Client: One aspartate stands out in this site, sitting on a strand with the binder's arginines gathered around it. The target is a polymerase nucleotidyl transferase domain-containing protein from Bacteroidales, and the binder is a 94-residue minibinder.

The target sequence: MMTTDEYLQKLKQFKLQYAEEYGIERIGIFGSVARGEQTEDSDIDIYYEGKSLGLKSLVSFPAELEKFFDMPVDVVRKHKNLRPSFLKRIMSEIVYA

The starting binder: MSFRDKMRAARIVREAVLELPPSIAAKLKFALIEQIRKRIGSLDVRELRLIAKRIRKSEWRIGPPKDPALKEARREFLKLAEELERAAERKARQ

The predicted pose of the binder on its target:
């Protein structure tokens, strides 16, 4: 099982390769992986800031991340309708690529 | 629709609520609810619990919707999470 830093290095590689295509302004890891508490059942929780690209953001981007990491991801884009307490939790633990 | 497809679909529906017109997002959510209900009996205890957890996590992450169709879809999705949890508990007792 990879460490938090290994996940982060892999996300940095993803950002370098795909940031322009997916309109990524800033991207980071939060949740169990960021806290070093990941298990075999964990998703990678990824938060990013960037443009909404419709179906590309909704479907293609998460699929590309899952392919890149070879495991399930849960992607959250910055949005005004995120629950404020959830956003606060993300900001308290996020590690940016 | 496989277990992994159900997990992906639950995430996609959450993002659809944020990104798509309310009527379209609600229709997608109701369709997913129907598909998962059909397959409750074919899921094992672990799968039932993980899908229920994903539903509750997804609903917690977004603020309550104002649109009536999205309000109803949210209510039904959380009801589905409860149905999955009850099914998991029944199977775990066997």
């Amino acid at each position: 099982m990879m460490t938090t830093d290994e996940y982060l290095q892999k996300l940095k590689q993803f950002k370098l390769q795909y940031a322009e295509e997916y309109g990524i302004e800033r991207i980071g890891i939060f949740g169990s992986v960021a806290r070093g508490e990941q298990t075999e059942d964990s998703d990678i929780d990824i938060y990013y800031e960037g443009k909404s690209l419709g179906l590309k953001s909704l479907v293609s981007f998460p699929a590309e991340l899952e392919k890149f990491f070879d495991m399930p991801v849960d992607v959250v884009r910055k949005h005004k309708n995120l629950r404020p307490s959830f956003l606060k939790r993300i900001m308290s633990e996020i590690v940016y690529a | 629709m496989s277990f992994r497809d159900k997990m992906r679909a639950a995430r996609i529906v959450r993002e659809a609520v944020l990104e798509l017109p309310p009527s379209i997002a609600a229709k997608l959510k109701f369709a997913l609810i129907e598909q998962i209900r059909k397959r409750i009996g074919s899921l094992d205890v672990r799968e039932l619990r993980l899908i229920a957890k994903r539903i509750r996590k997804s609903e917690w992450r977004i603020g309550p919707p104002k649109d009536p169709a999205l309000k109803e879809a949210r209510r039904e999705f959380l009801k589905l999470a409860e149905e999955l949890e009850r099914a998991a508990e029944r199977k775990a007792r066997q």

Consultant: That is target Asp74, part of an acidic patch with Asp41, Asp43 and Asp45. The site also includes target Leu58 and a loop running from His79 to Arg83. All structures and outcomes here are computed predictions, and none is a laboratory measurement. Each mutant is compared with the parent sequence, meaning the best design so far.

Client: Take binder Trp60 to Arg, in helix 3. The tryptophan rests against target Arg83, Ser85 and Phe86, and its backbone hydrogen-bonds to Arg83.

Consultant: The mutant ranks about the same, so Trp60 stays. Arginine keeps the backbone bond and gives up the packing, which suggests that the ring adds little here.

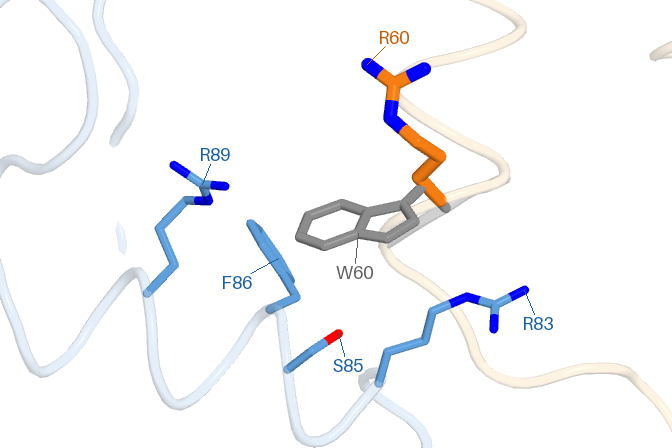
Binder Trp60 to Arg, with the old side chain gray, the new one orange, and target Arg83, Ser85, Phe86 and Arg89 blue. Dashes in these pictures mark polar contacts in a single prediction; the description keeps to bonds found in a majority of the models.

Client: What about Leu18 to Arg, in binder helix 1? The leucine lies against target His79 and Asn81, with a backbone hydrogen bond to His79.

Consultant: Predicted affinity falls steeply. The mutant has no reliable placement on the target, so its contacts cannot be read. A long, charged side chain may fit poorly where leucine meets the loop.

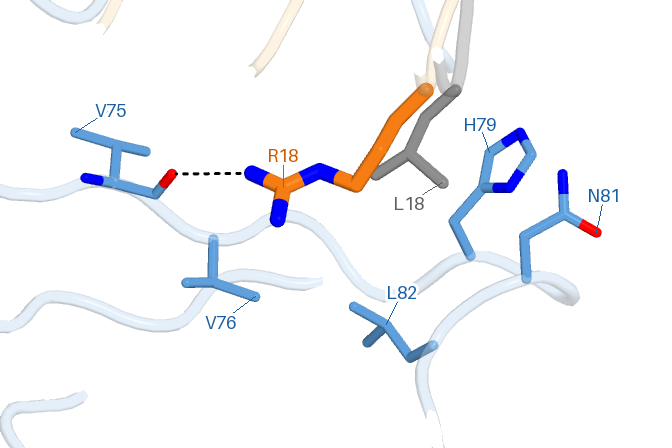
Binder Leu18 to Arg, with target Val75, Val76, His79, Asn81 and Leu82.

Client: And Arg61 to Val, in binder helix 3? The arginine forms salt bridges with target Asp45 and Asp74, leans on Phe30 and Phe86, and bonds backbone to backbone with Arg83.

Consultant: It ranks far worse, and the bound arrangement becomes uncertain. Valine is short and a weak helix former, so it may fail to reach the target or to hold the local backbone in shape.

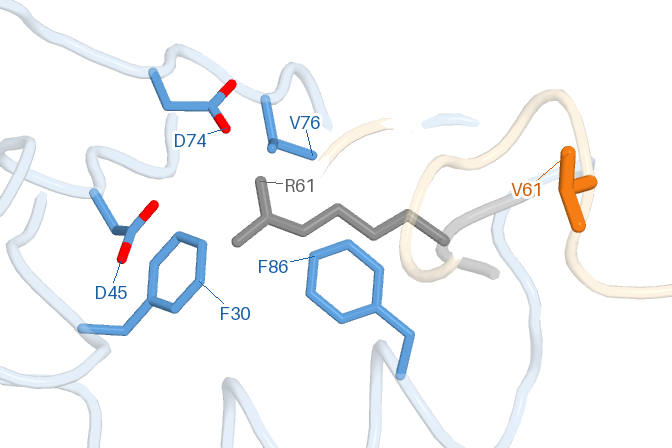
Binder Arg61 to Val, laid onto the parent's pose, with target Phe30, Asp45, Asp74 and Phe86.

Client: Binder Arg46, also in helix 3, pairs with target Asp41. What does Arg46 to Tyr do?

Consultant: The ranking hardly moves, and the parent sequence is retained. Tyrosine makes no lasting contact with the target, so this salt bridge appears dispensable.

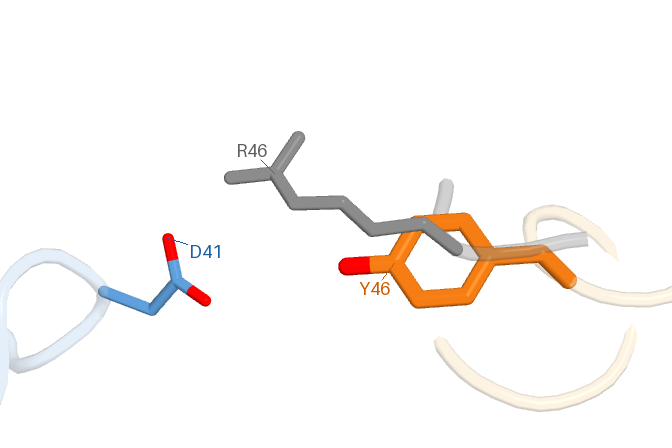
Binder Arg46 to Tyr, with target Asp41.

Client: Now combine Ala16 to Ser in binder helix 1 with Arg54 to Lys, Lys57 to Phe and Glu59 to Asp in helix 3. Arg54 and Lys57 pair with target Asp43 and Asp45 respectively, while Ala16 grazes target Leu58 and Glu59 grazes target Arg83.

Consultant: The combination ranks worse. Binder Ser16 and Lys54 keep the old contacts, and Asp59 gains a backbone bond to target Arg83. Binder Phe57 loses its salt bridge and only brushes target Asp74, while binder Arg14 lets go of target Asp74 and Val75. Weaker charge pairing is a plausible cause, but no single substitution can be blamed.

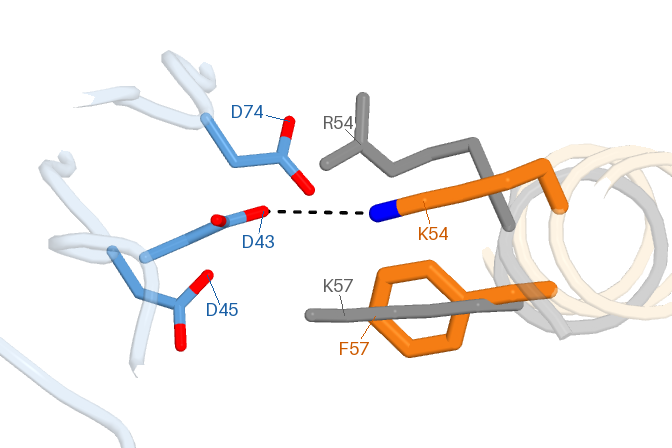
Binder Arg54 to Lys and Lys57 to Phe, with target Asp43, Asp45 and Asp74.

Client: Back at binder Leu18, against target His79 and Asn81, how does Leu18 to Phe fare?

Consultant: Predicted affinity falls. The ring contacts target His79, Asn81 and Leu82, but the backbone bond to His79 disappears. Taken with the arginine mutant, this suggests that side chains larger than leucine disturb the fit.

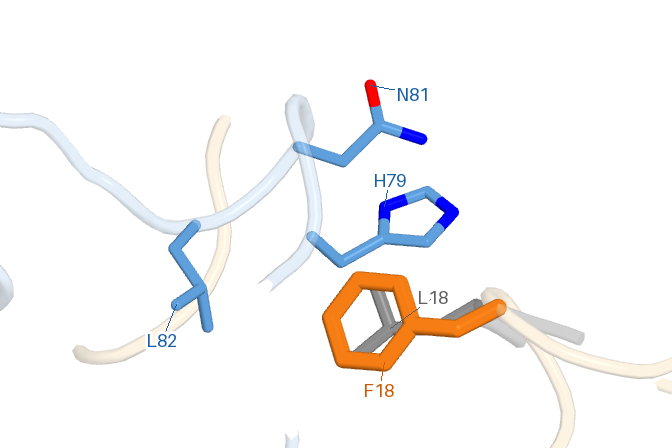
Binder Leu18 to Phe, with target His79, Asn81 and Leu82.

Client: Consider binder Arg11 to Lys, Ala16 to Tyr, Glu19 to Ser and Lys57 to Asn together. In helix 1, Arg11 touches target Pro62 and Asp74, Ala16 skims target Leu58, and Glu19 bonds to target Ser52 and Arg77. Lys57 pairs with target Asp45.

Consultant: This mutant ranks far worse, with no dependable model of the complex. Lost salt bridges or added bulk at binder position 16 could be responsible, but the effects cannot be separated.

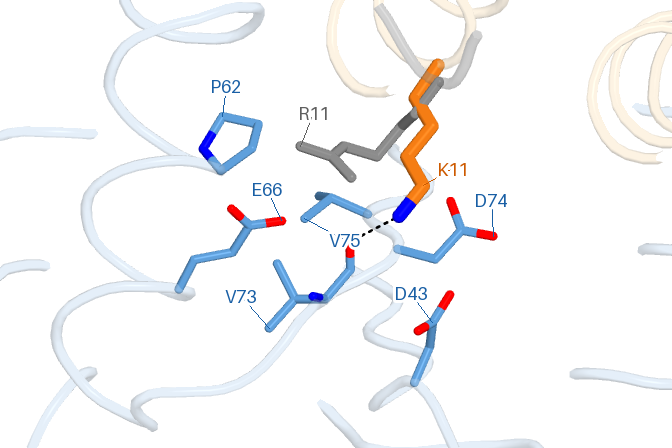
Binder Arg11 to Lys, with target Asp43, Pro62, Glu66 and Asp74.

Client: What of Gly63 to Glu, in the binder loop after helix 3? The glycine's backbone hydrogen-bonds to the backbone of target Asn81.

Consultant: Predicted affinity rises, and Glu63 enters the parent sequence. The backbone bond survives, and the residue now lies against target Asn81, Arg83 and Pro84. It probably helps by covering loop surface that glycine leaves bare. Its negative charge may also suit target Arg83, although no salt bridge appears.

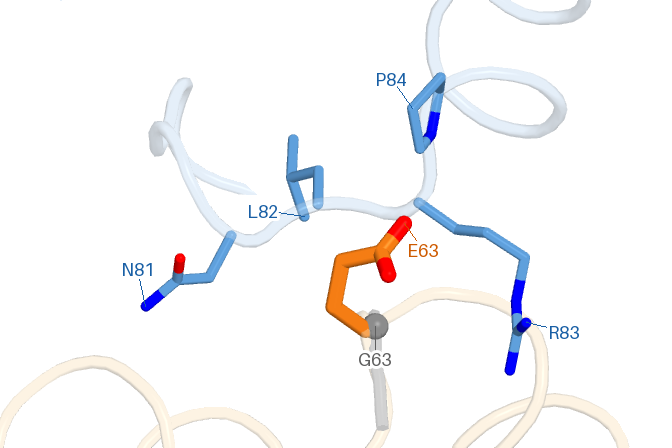
Binder Gly63 to Glu, with target Asn81, Leu82, Arg83 and Pro84.

Client: How about binder Ala16 to Gln alone? The alanine only just reaches target Leu58.

Consultant: There is a large fall in predicted affinity. Glutamine touches target Leu58 just as lightly, but binder Arg14 and Leu18 lose their hydrogen bonds to target Val75 and His79. The longer side chain may shift helix 1, so even a position with little contact can matter.

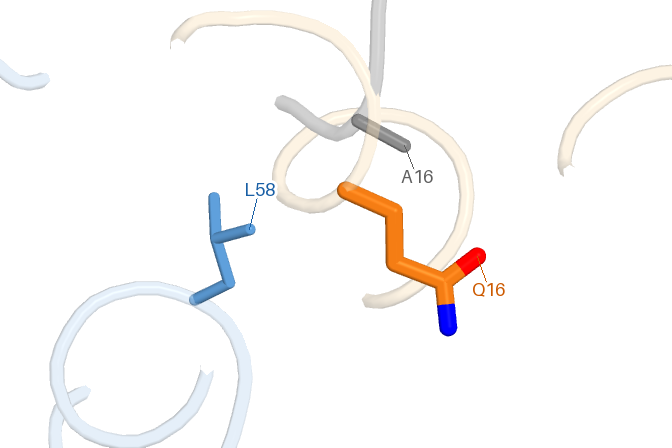
Binder Ala16 to Gln, with target Leu58.

Client: Next is binder Arg61 to Lys. The arginine engages target Asp45, Asp74, Phe30 and Phe86, plus the backbone of Arg83.

Consultant: It ranks better, and Lys61 is carried forward. Lysine keeps the contacts with target Asp74, Phe86 and Arg83 but drops Asp45 and Phe30. Binder Trp60 now reaches target Arg89, and binder Arg11 trades bonds with target Glu66 and Val73 for one to the Leu58 backbone. A slimmer side chain may settle more easily, though the contacts do not clearly explain the gain.

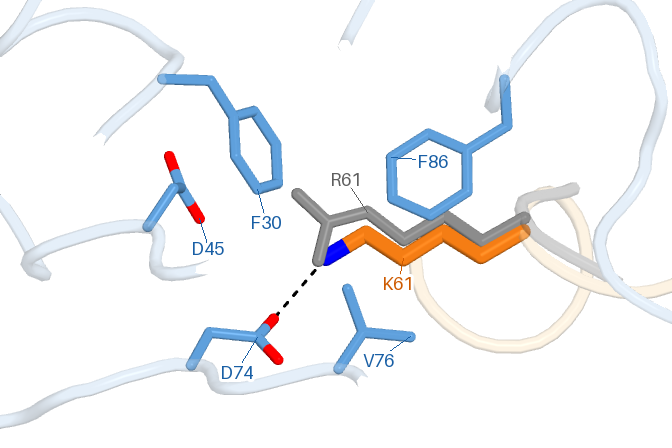
Binder Arg61 to Lys, with target Phe30, Asp45, Asp74 and Phe86.

Client: Its neighbour in the binder loop, Ile62, makes a backbone hydrogen bond to target Arg83. What follows from Ile62 to Tyr?

Consultant: The mutant ranks far worse. Tyrosine keeps that bond and adds packing against target Asn81 and Leu82, yet binder Arg14 loses its salt bridge to target Asp74. Making room for the ring may pull helix 1 out of position.

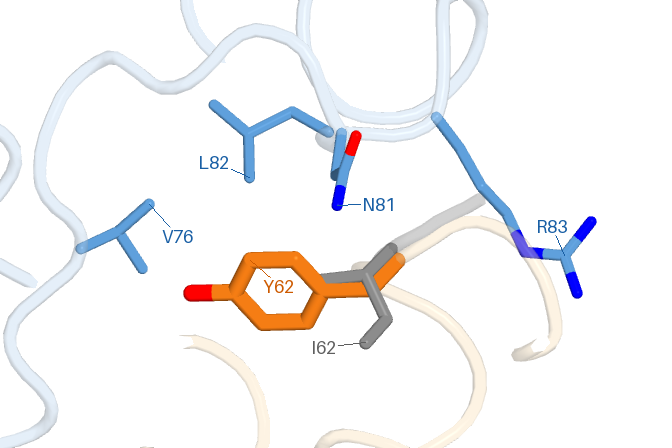
Binder Ile62 to Tyr, with target Val76, Asn81, Leu82 and Arg83.

Client: And binder Lys61 to Tyr? The lysine pairs with target Asp74, touches Phe86 and bonds to the Arg83 backbone.

Consultant: Here predicted affinity falls. Tyrosine holds the backbone bond and sits against target Val76 and Phe86, without the salt bridge. The broad ring may fit too poorly to make up for that loss.

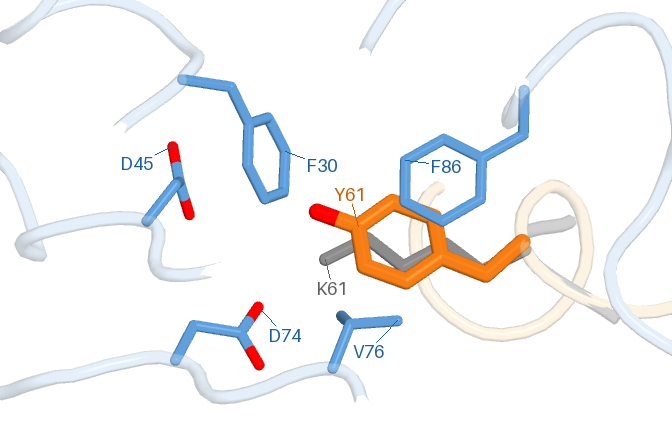
Binder Lys61 to Tyr, with target Asp74, Val76 and Phe86.

Client: In binder helix 1, Arg14 forms a salt bridge with target Asp74 and hydrogen-bonds to the Val75 backbone. What happens with Arg14 to Trp?

Consultant: Predicted affinity falls sharply. Tryptophan finds no stable partner, and binder Arg11 and Glu15 lose contacts too. Arginine offers both a positive charge and hydrogen-bond donors on a flexible arm, a combination this strand seems to need.

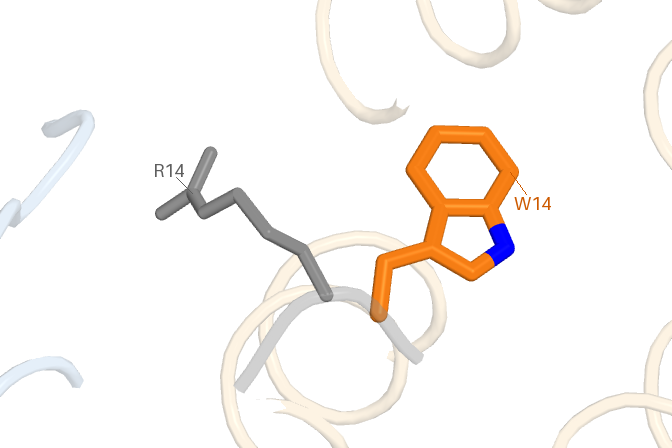
Binder Arg14 to Trp, with the old binder laid onto the new pose and no target residue near enough to draw.

Client: Another binder mutant joins Ile51 to Leu and Arg54 to Gln in helix 3, Ile62 to Leu in the loop, and Pro68 to Glu in helix 4. Arg54 pairs with target Asp43, Ile62 has its backbone bond to target Arg83, and the others make no sustained contact.

Consultant: It ranks better, and all four substitutions join the parent sequence. Binder Leu62 keeps the backbone bond, Gln54 only grazes target Asp43 and Asp74, and Leu51 and Glu68 stay out of the interface. Binder Arg11 leaves target Leu58 and Pro62 for salt bridges with Asp43 and Glu66 and a bond to the Val73 backbone. That rearrangement may explain the gain, but the credit belongs to the group.

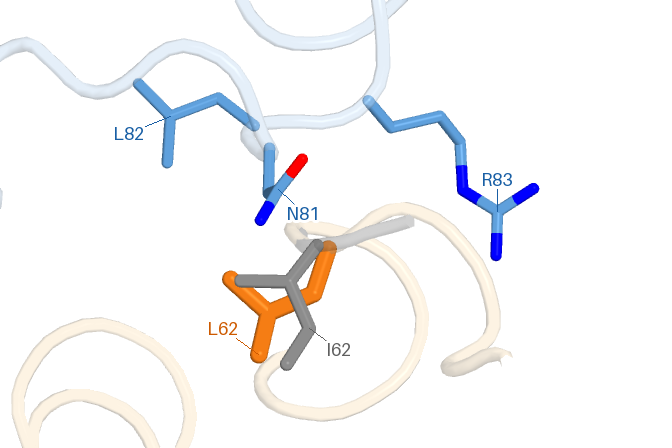
Binder Ile62 to Leu, with target Asn81, Leu82 and Arg83.

Client: With binder Leu62 bonded through its backbone to target Arg83, what does Leu62 to Asp do?

Consultant: That one ranks far worse. Aspartate keeps the bond and adds another to target His79, but binder Leu18 loses its own bond there, and binder Arg14 abandons target Asp74 and Val75 for His79. The new charge seems to disrupt the existing polar network.

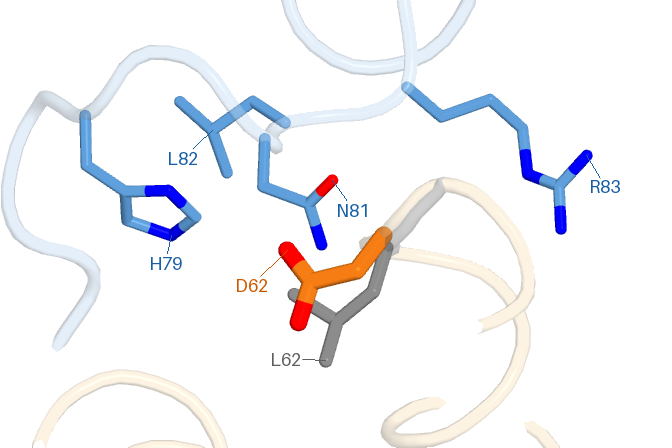
Binder Leu62 to Asp, with target His79, Asn81, Leu82 and Arg83.

Client: What about Arg8 to His, in binder helix 1? The arginine forms a salt bridge with target Glu66.

Consultant: Predicted affinity falls with histidine. A hydrogen bond to target Glu66 replaces the salt bridge, and a shorter, mostly neutral side chain is probably a poorer partner for that carboxylate.

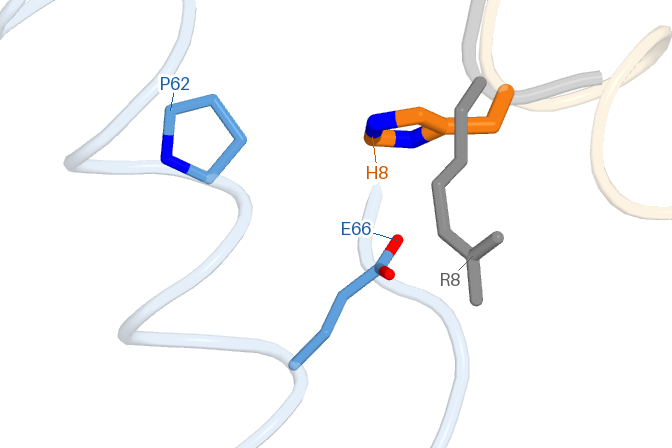
Binder Arg8 to His, with target Pro62 and Glu66.

Client: And binder Lys61 to Ile? The lysine still contacts target Asp74, Phe86 and the Arg83 backbone.

Consultant: The two rank about level, so Lys61 stays. Isoleucine keeps the backbone bond and nestles against target Val76 and Phe86, while binder Gln54 hydrogen-bonds to target Asp74. These contacts may offset the lost salt bridge, so charge seems optional here. The valine mutant has a shorter side chain and also a different parent sequence, and either could explain the contrast.

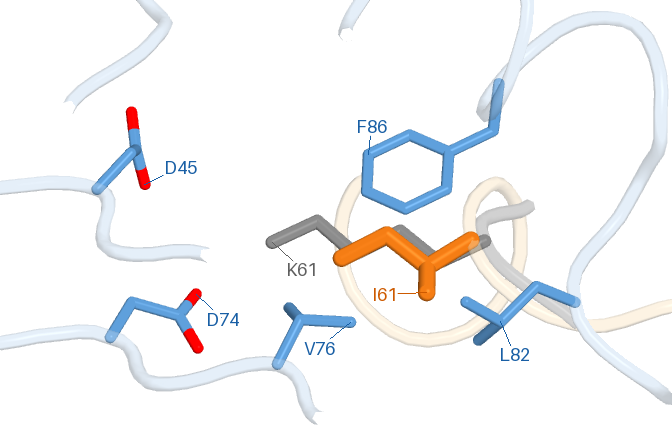
Binder Lys61 to Ile, with target Asp74, Val76, Leu82 and Phe86.

Client: Which design comes out best overall?

Consultant: The binder carrying Ile51 to Leu, Arg54 to Gln, Arg61 to Lys, Ile62 to Leu, Gly63 to Glu and Pro68 to Glu. It ranks far better than the start, and its interface is predicted with confidence.

Its sequence: MSFRDKMRAARIVREAVLELPPSIAAKLKFALIEQIRKRIGSLDVRELRLLAKQIRKSEWKLEPPKDEALKEARREFLKLAEELERAAERKARQ

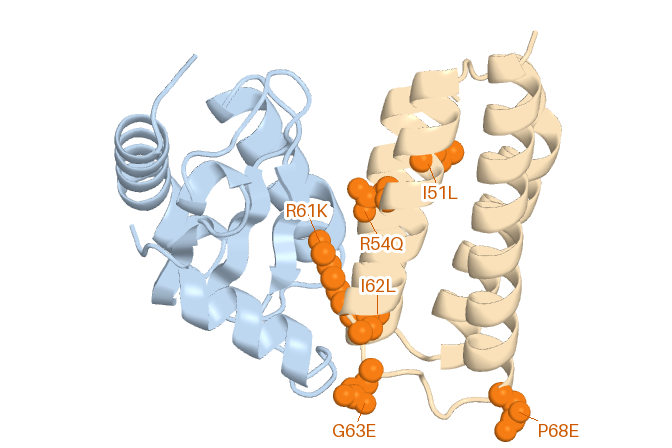
The whole final complex, with the target pale blue, the binder pale orange, and side chains that differ from the start as orange spheres.

Client: So what does this target want from a binder?

Consultant: On binder helix 1, the predictions favor arginines facing the acidic residues: Arg14 for target Asp74, Arg8 for target Glu66, and probably Arg11, though it is never changed alone. They also favor a small Ala16 and a Leu18 beside target His79, while binder Glu19 pairs with target Arg77.

Along the target's Asn81 to Arg83 stretch, binder positions 60 to 63 supply backbone hydrogen bonds. The preferred side chains are lysine or isoleucine at 61, leucine or isoleucine at 62, and glutamate over glycine at 63. Binder positions 46 and 60 each tolerate the one substitution tried.

The predictions argue against bulk at binder positions 16 and 18, valine or tyrosine at 61, and tyrosine or aspartate at 62. Above all, they favor keeping binder Arg14 on target Asp74 and Val75, since mutants that loosen that hold rank worse even when they gain contacts elsewhere.